The target is a Fido domain-containing protein from Rhizobium sp. AQ_MP, and the sequence used here may represent a single domain of it.

Target sequence: MGVLACRLIVALSRAHAFIQGNKRNAWLSGVMFLNINGYDIVLPSIEANQFIGEEMTKVIRREVTEAVFLTHLDRFIVTL

The starting design is a 70-residue helical minibinder: MSIEEIIKELLSKFSEEELEFFREFIENMDKGSDEEYLKRLFRKFLEKFGPKSAEYFHLLFIFLAALANQ

Co-folded model of the target and the binder:
Amino acid sequence: MGVLACRLIVALSRAHAFIQGNKRNAWLSGVMFLNINGYDIVLPSIEANQFIGEEMTKVIRREVTEAVFLTHLDRFIVTL
Amino acid sequence: MSIEEIIKELLSKFSEEELEFFREFIENMDKGSDEEYLKRLFRKFLEKFGPKSAEYFHLLFIFLAALANQ
Repeated sequence: MGVLACRLIVALSRAHAFIQGNKRNAWLSGVMFLNINGYDIVLPSIEANQFIGEEMTKVIRREVTEAVFLTHLDRFIVTL
Repeated sequence: MSIEEIIKELLSKFSEEELEFFREFIENMDKGSDEEYLKRLFRKFLEKFGPKSAEYFHLLFIFLAALANQ
């Protein structure tokens, strides 16, 4: 489930469909996908939010791989 | 099918109550409501109308964003 959510987030971000709010909208889409499938992402701190936001920018720019980005997301994915 | 046609088809799946809920979500998004509040609104929709309706909601969200970029 995390793999598919990660692929969706990255694909929507890179589609470059949005200049403003693109990361937020791609992220919300990933959360919706997870929620529909019985999961959530919980970022427990301001530091975790900043870290994931920065890693998301890196994966969009292909500075890190989707696999690496998934390793960062996966520990925050919980069951509903 | 065009993006507009896809959106029309997806909207046809919604009852009036579902449409009102989706409109409220978009309005809150447009006035800059934070991400956590938007997540809570979506969660309420999922709980009230079930996962199938939530799939249509999710697709509508994606395709409206794509349309706005044309």

The site on the target is mostly helical. At its centre, L28, V31, M32, F33 and I36 form a nonpolar surface interrupted by S29 and N35. H16, I19, R24 and N25 lie toward one end, and the strand residues D40 and I41, with the loop residue L80, toward the other. All structures and changes in binding described here are computational predictions, not experimental observations. Each mutant is made from the running best, initially the starting design, and compared with it.

Computationally, the mutant carrying R43A and A65G binds far less favorably than the starting design. R43, on binder helix 3, originally hydrogen-bonds to target N35, forms a salt bridge with D40 and rests against L80, while A65, on helix 4, meets target F18. The mutant cannot be placed reliably on the target. Both swaps remove contacting atoms, and glycine tends to destabilize helices, so either could be responsible.

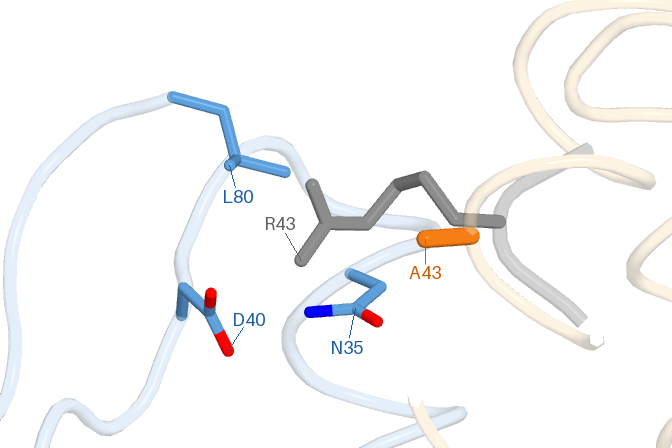
R43A is shown with target N35, D40 and L80, with the old side chain in gray, the new one in orange and target residues in blue. In every panel, a dashed line is a polar contact in that particular model; the description keeps to bonds found in a majority of the models.

The H58S and N69H mutant has lower predicted affinity than the running best. Binder H58 hydrogen-bonds to both the side chain and backbone of target S29 and lies against M32, F33 and I36, whereas binder N69 only grazes target H16 and A17. The new arrangement is uncertain, but serine is probably too short to reproduce the histidine's combination of polar and nonpolar contacts.

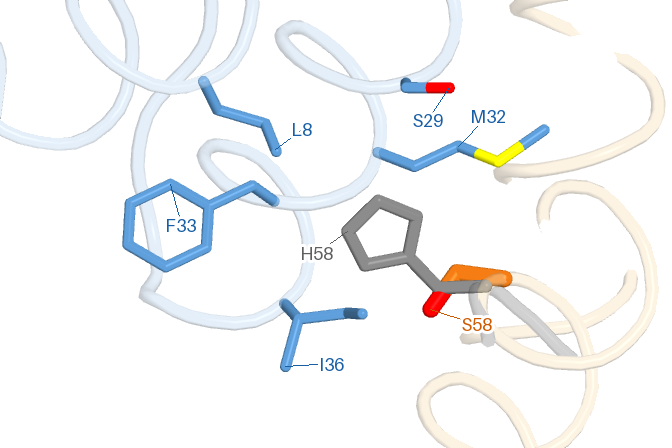
H58S is shown with target L8, S29, M32, F33 and I36.

For F42S with H58S, the prediction is much worse binding. Besides losing the histidine, the binder gives up the F42 ring that covers target M32, N35 and I36, and no dependable binding geometry emerges. Two small polar side chains would plausibly leave the nonpolar centre of the site poorly covered.

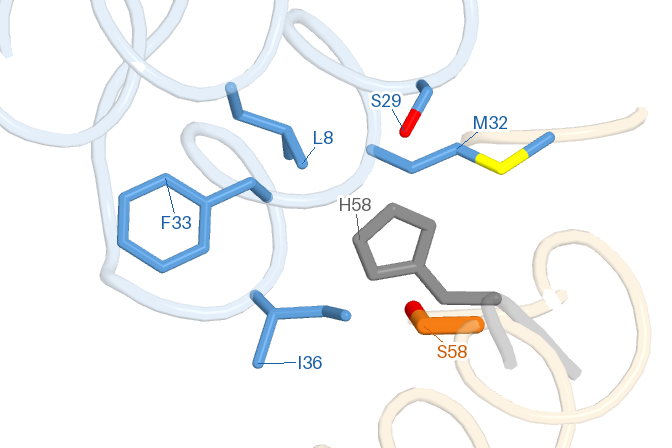
H58S, overlaid on the earlier design's pose, is shown with target L8, S29, M32, F33 and I36.

In the model, the binder carrying F42I and A54R compares very unfavorably with the running best. Binder F42 and A54 both contact target I36, and the positions of their replacements are unresolved. Isoleucine may be unable to span the surface that the ring covers, and arginine may crowd a space that suits alanine.

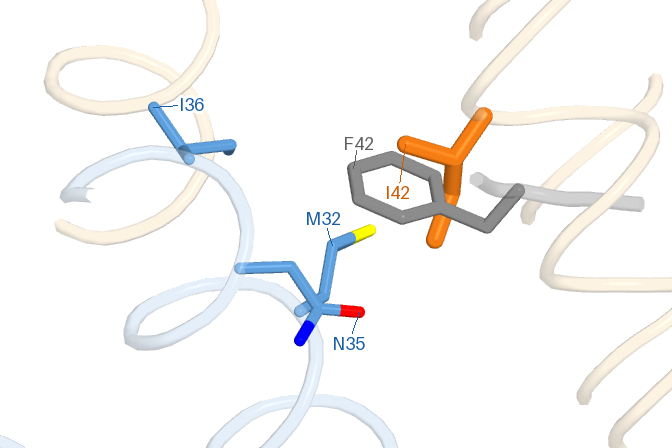
F42I is shown with target M32, N35 and I36.

Predicted affinity is far lower for the K39N and F61M mutant. Binder K39 lies along target V31, pairs with D40 and hydrogen-bonds to the backbone of I41, while binder F61 sits among target N25, L28, S29 and M32. Without a trustworthy mutant complex, the explanation is an inference: asparagine lacks the reach and charge of lysine, and methionine lacks the broad, rigid face of phenylalanine.

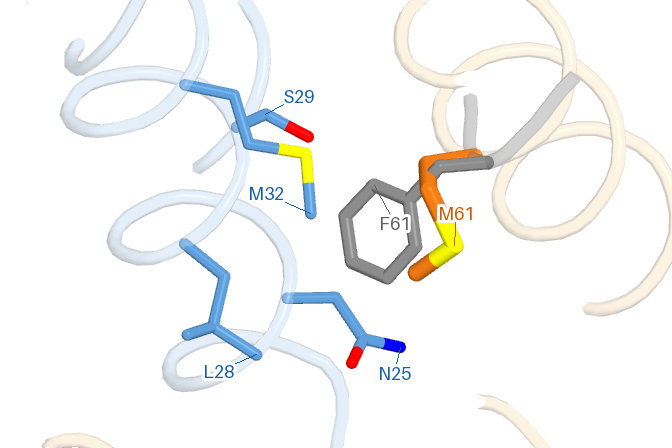
F61M is shown with target N25, L28, S29 and M32.

For P51K with A66L, better binding is expected, and this mutant becomes the running best. On binder helix 4, P51 only brushes target I36, whereas K51 settles against it, presumably through the nonpolar part of its side chain. Binder L66 gains a marginal contact with target A17, where alanine has no lasting partner. Either addition could account for the gain.

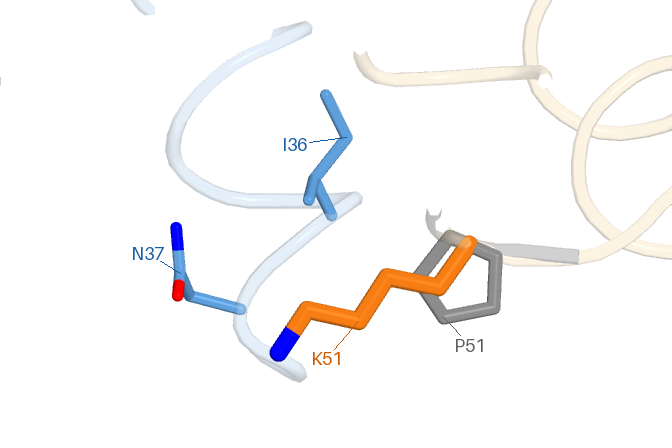
P51K is shown with target I36 and N37.

Computationally, the F57Q and F61D mutant binds far less favorably than the running best. Both binder rings contact target M32, and F61 here also reaches target F18, N25, L28 and S29. The mutant has no well-defined placement. Burying polar groups, especially a charged aspartate, against this largely nonpolar surface is likely to be costly.

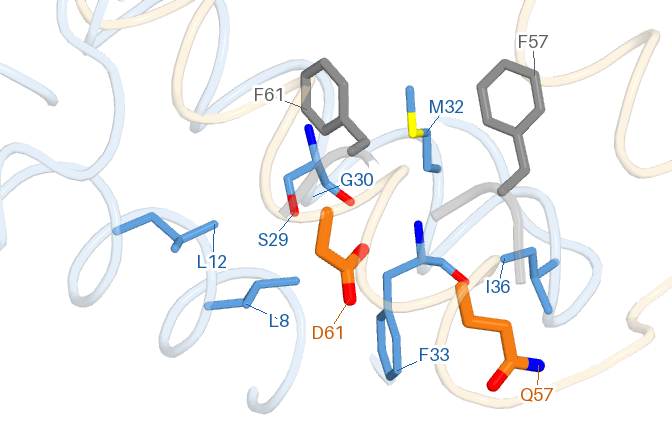
F61D and F57Q, overlaid on the earlier design's pose, are shown with target L8, L12, S29, G30, M32, F33 and I36.

The S33A and R43I mutant has higher predicted affinity, and both swaps are carried forward. Binder loop residue 33 hydrogen-bonds to target R24 through its backbone, so alanine preserves the bond. Binder I43 still lies against target N35 and L80 but gives up the salt bridge to D40, which therefore seems dispensable at this position. Elsewhere, binder E35, K39 and N69 gain packing with target L28, D40 and I19, respectively, while binder F61 loses target F18. The benefit may come from this wider adjustment.

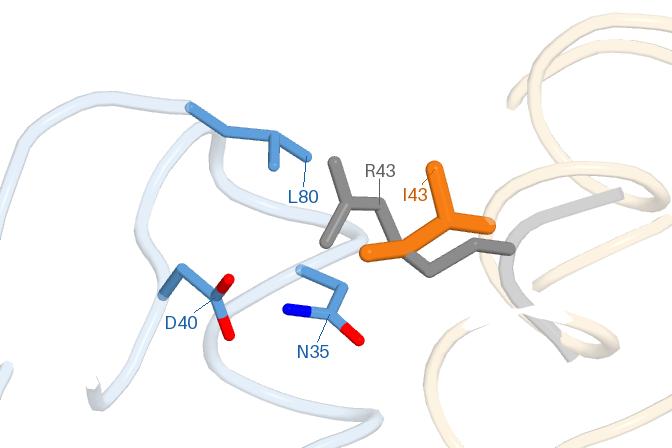
R43I is shown with target N35, D40 and L80.

For E35H with F61L, the model points to much worse binding. Binder H35 trades the glutamate's salt bridge to target R24 and contact with W27 for hydrogen bonds to target N25 and the R24 backbone. Binder L61 keeps target M32 but no longer reaches N25, L28 or S29. Binder F25, M29 and I43 also lose their respective contacts with target M32, R24 and L80. The new hydrogen bonds apparently cannot offset these losses.

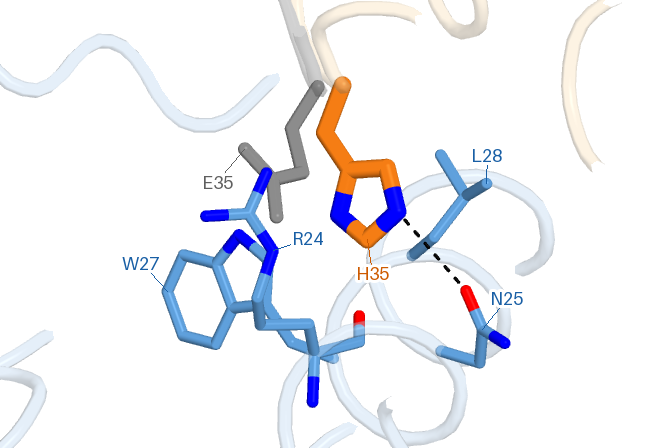
E35H is shown with target R24, N25, W27 and L28.

In the model, the binder carrying G32Q and N69F compares unfavorably with the running best. Binder residue 32 only skims target R24 in either form. Binder F69 keeps target I19 and adds H16, while binder I43 loses target L80. These contacts do not clearly explain the decline, although the loop may depend on the flexibility of glycine.

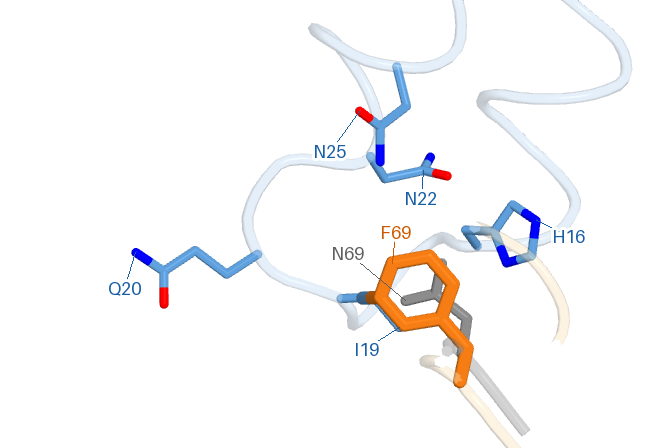
N69F is shown with target H16, I19, Q20, N22 and N25.

Predicted affinity is higher for the M29N and A65I mutant, which becomes the running best. On binder helix 2, M29 offers only a backbone hydrogen bond to target R24, whereas N29 bonds to both R24 and N25. Binder A65, by now without a persistent contact, gives way to an isoleucine that reaches target L12 and N25. An amide suited to the polar end of the site and a larger nonpolar side chain could both help, even though binder I43 again loses target L80.

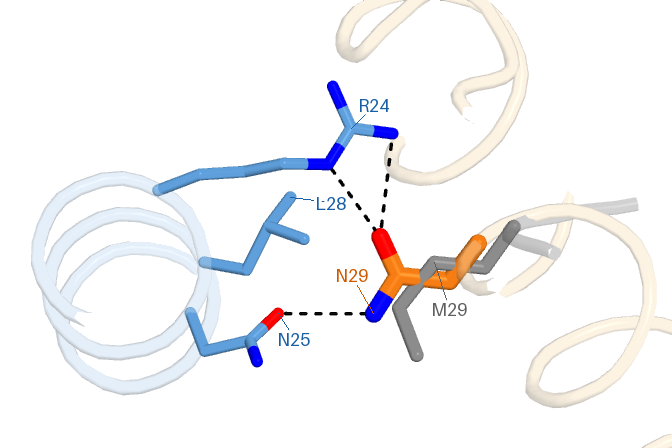
M29N is shown with target R24, N25 and L28.

For E35K, F42K and F61L together, much worse binding is expected. Binder E35 pairs with target R24, and the F42 and F61 rings both meet target M32. No reliable complex is obtained, but the swaps would put a positive charge near the arginine, another on the nonpolar centre, and a smaller side chain at binder position 61.

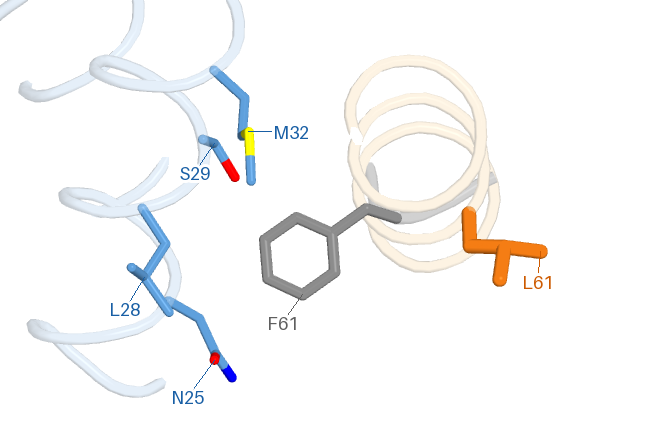
F61L is shown with target N25, L28, S29 and M32.

Computationally, the mutant carrying N28A, E35V and E47R binds more favorably than the running best, and all three swaps are kept. Binder V35 stays against target R24 but loses the salt bridge and the contact with L28. Binder R47 comes just within reach of target L80, and binder residue 28 has no stable contact before or after. The contacts do not explain the gain, though alanine may stabilize helix 2.

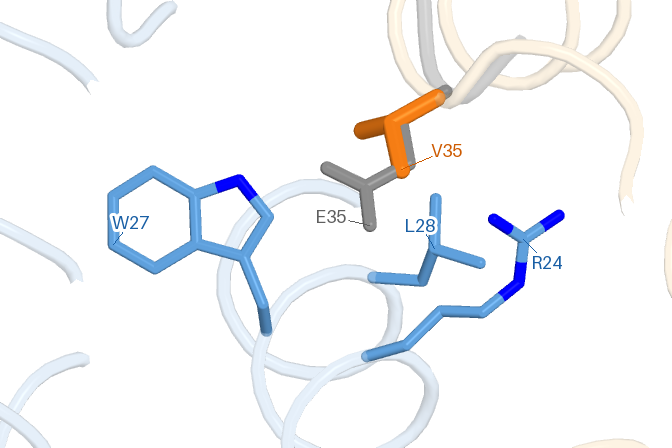
E35V is shown with target R24, W27 and L28.

The F14L and S53K mutant has similar predicted affinity to the running best and is not retained. Neither binder position, one in a loop and the other on helix 4, engages the target consistently with either side chain, which fits the neutral result.

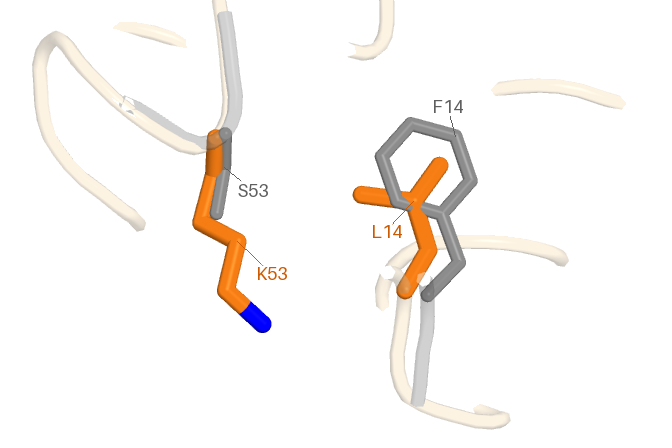
F14L and S53K are shown, with no target residue close enough to draw.

For S2T with E27S, the prediction is essentially no change, and the running best stands. Binder residue 2, near the amino terminus, and residue 27, on helix 2, remain outside the interface.

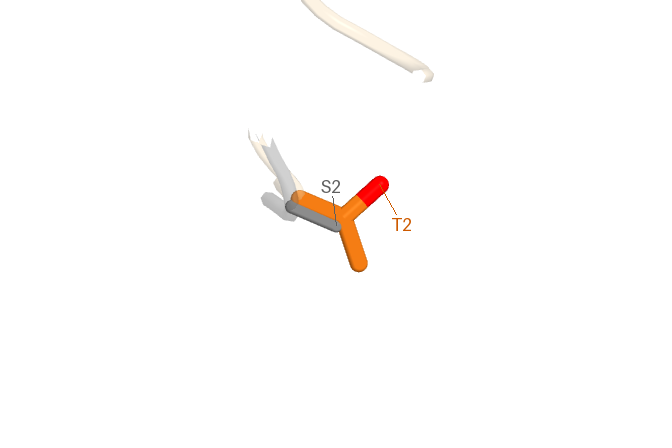
S2T is shown, with no target residue near enough to include.

In the model, the binder carrying A33D and V35L binds comparably to the running best, and neither swap is kept. Binder D33 preserves the backbone hydrogen bond to target R24 without adding a salt bridge. Binder L35 reaches target L28 as well as R24, while binder N69 loses target H16, so small gains and losses may cancel.

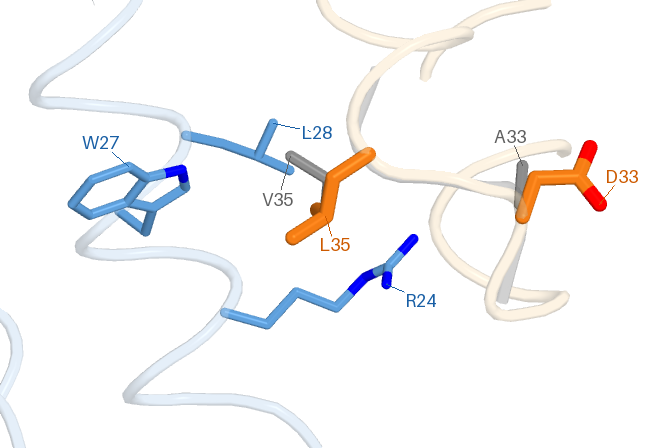
V35L and A33D are shown with target R24, W27 and L28.

Predicted affinity is far lower for the F25N and I62Y mutant. Binder F25 rests on target M32, and binder I62 only lightly touches target S29. How the mutant would sit is unclear. Asparagine removes nonpolar cover from the methionine, and tyrosine may be too bulky for the space beside helix 4.

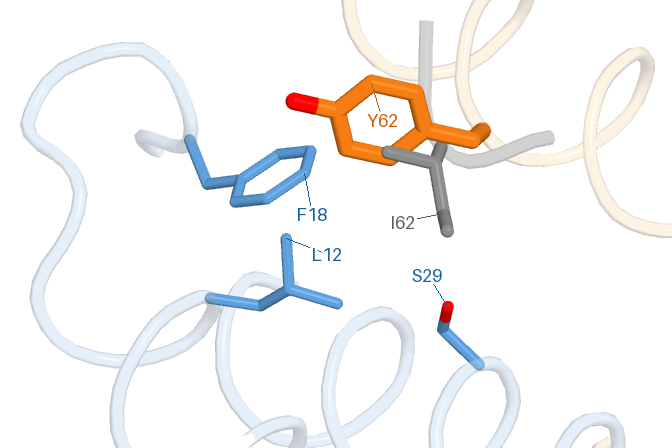
I62Y is shown with target L12, F18 and S29.

For L38F with H58Y, much worse binding is predicted. Binder F38 keeps target L28 and adds R24. Binder Y58 retains the histidine's packing and its bond to the target S29 backbone, but loses the bond to the serine side chain. Binder N29 also loses its bond to target N25, and binder A54 its contact with target I36, suggesting that the larger rings disturb a close fit.

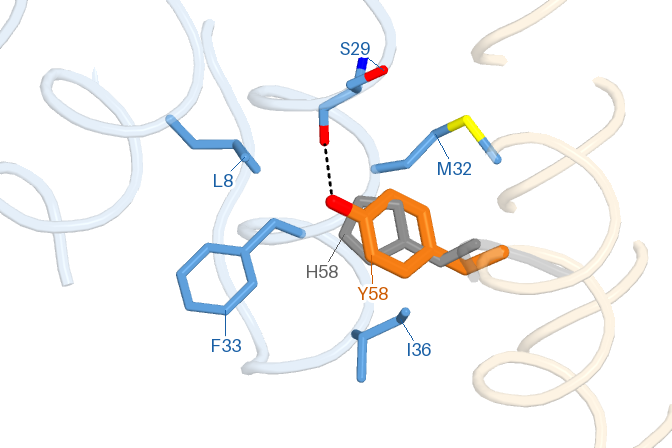
H58Y is shown with target L8, S29, M32, F33 and I36.

The best design overall carries N28A, M29N, S33A, E35V, R43I, E47R, P51K, A65I and A66L. It has a confidently modelled interface and is predicted to bind far better than the starting design.

Final sequence: MSIEEIIKELLSKFSEEELEFFREFIEANDKGADVEYLKRLFIKFLRKFGKKSAEYFHLLFIFLILLANQ

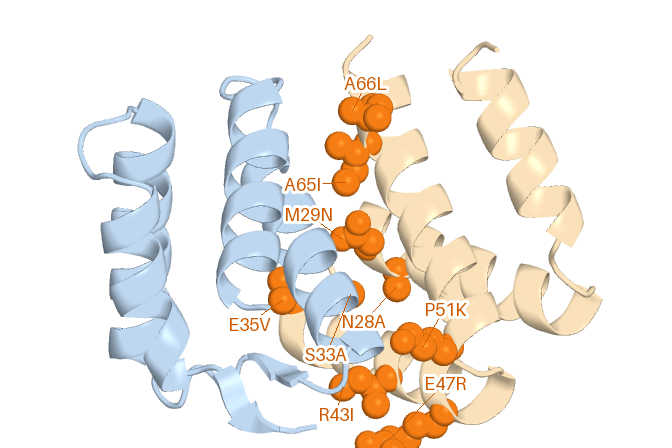
The whole final complex is shown with the target in pale blue, the binder in pale orange and the side chains that differ from the start as orange spheres.

The predictions favor a binder that surrounds target M32 with aromatic rings, supplied here by F25, F42, F57 and F61, and keeps H58 to hydrogen-bond to target S29 while covering its nonpolar neighbours. At one end, they favor binder K39 against target D40 and I41, with isoleucine at binder position 43 and the long side chain of K51 against target I36. At the other, they favor asparagine at binder position 29 for target R24 and N25, a backbone hydrogen bond from position 33, valine or leucine at position 35, and isoleucine at position 65. Salt bridges from binder positions 35 and 43 appear unnecessary.

Because every mutant combines swaps, these individual preferences remain inferences. The predictions consistently disfavor mutants that replace the central phenylalanines, whether with aliphatic, polar or charged residues, or that exchange H58 for serine or tyrosine. They favor preserving that centre and adjusting the contacts around its edge.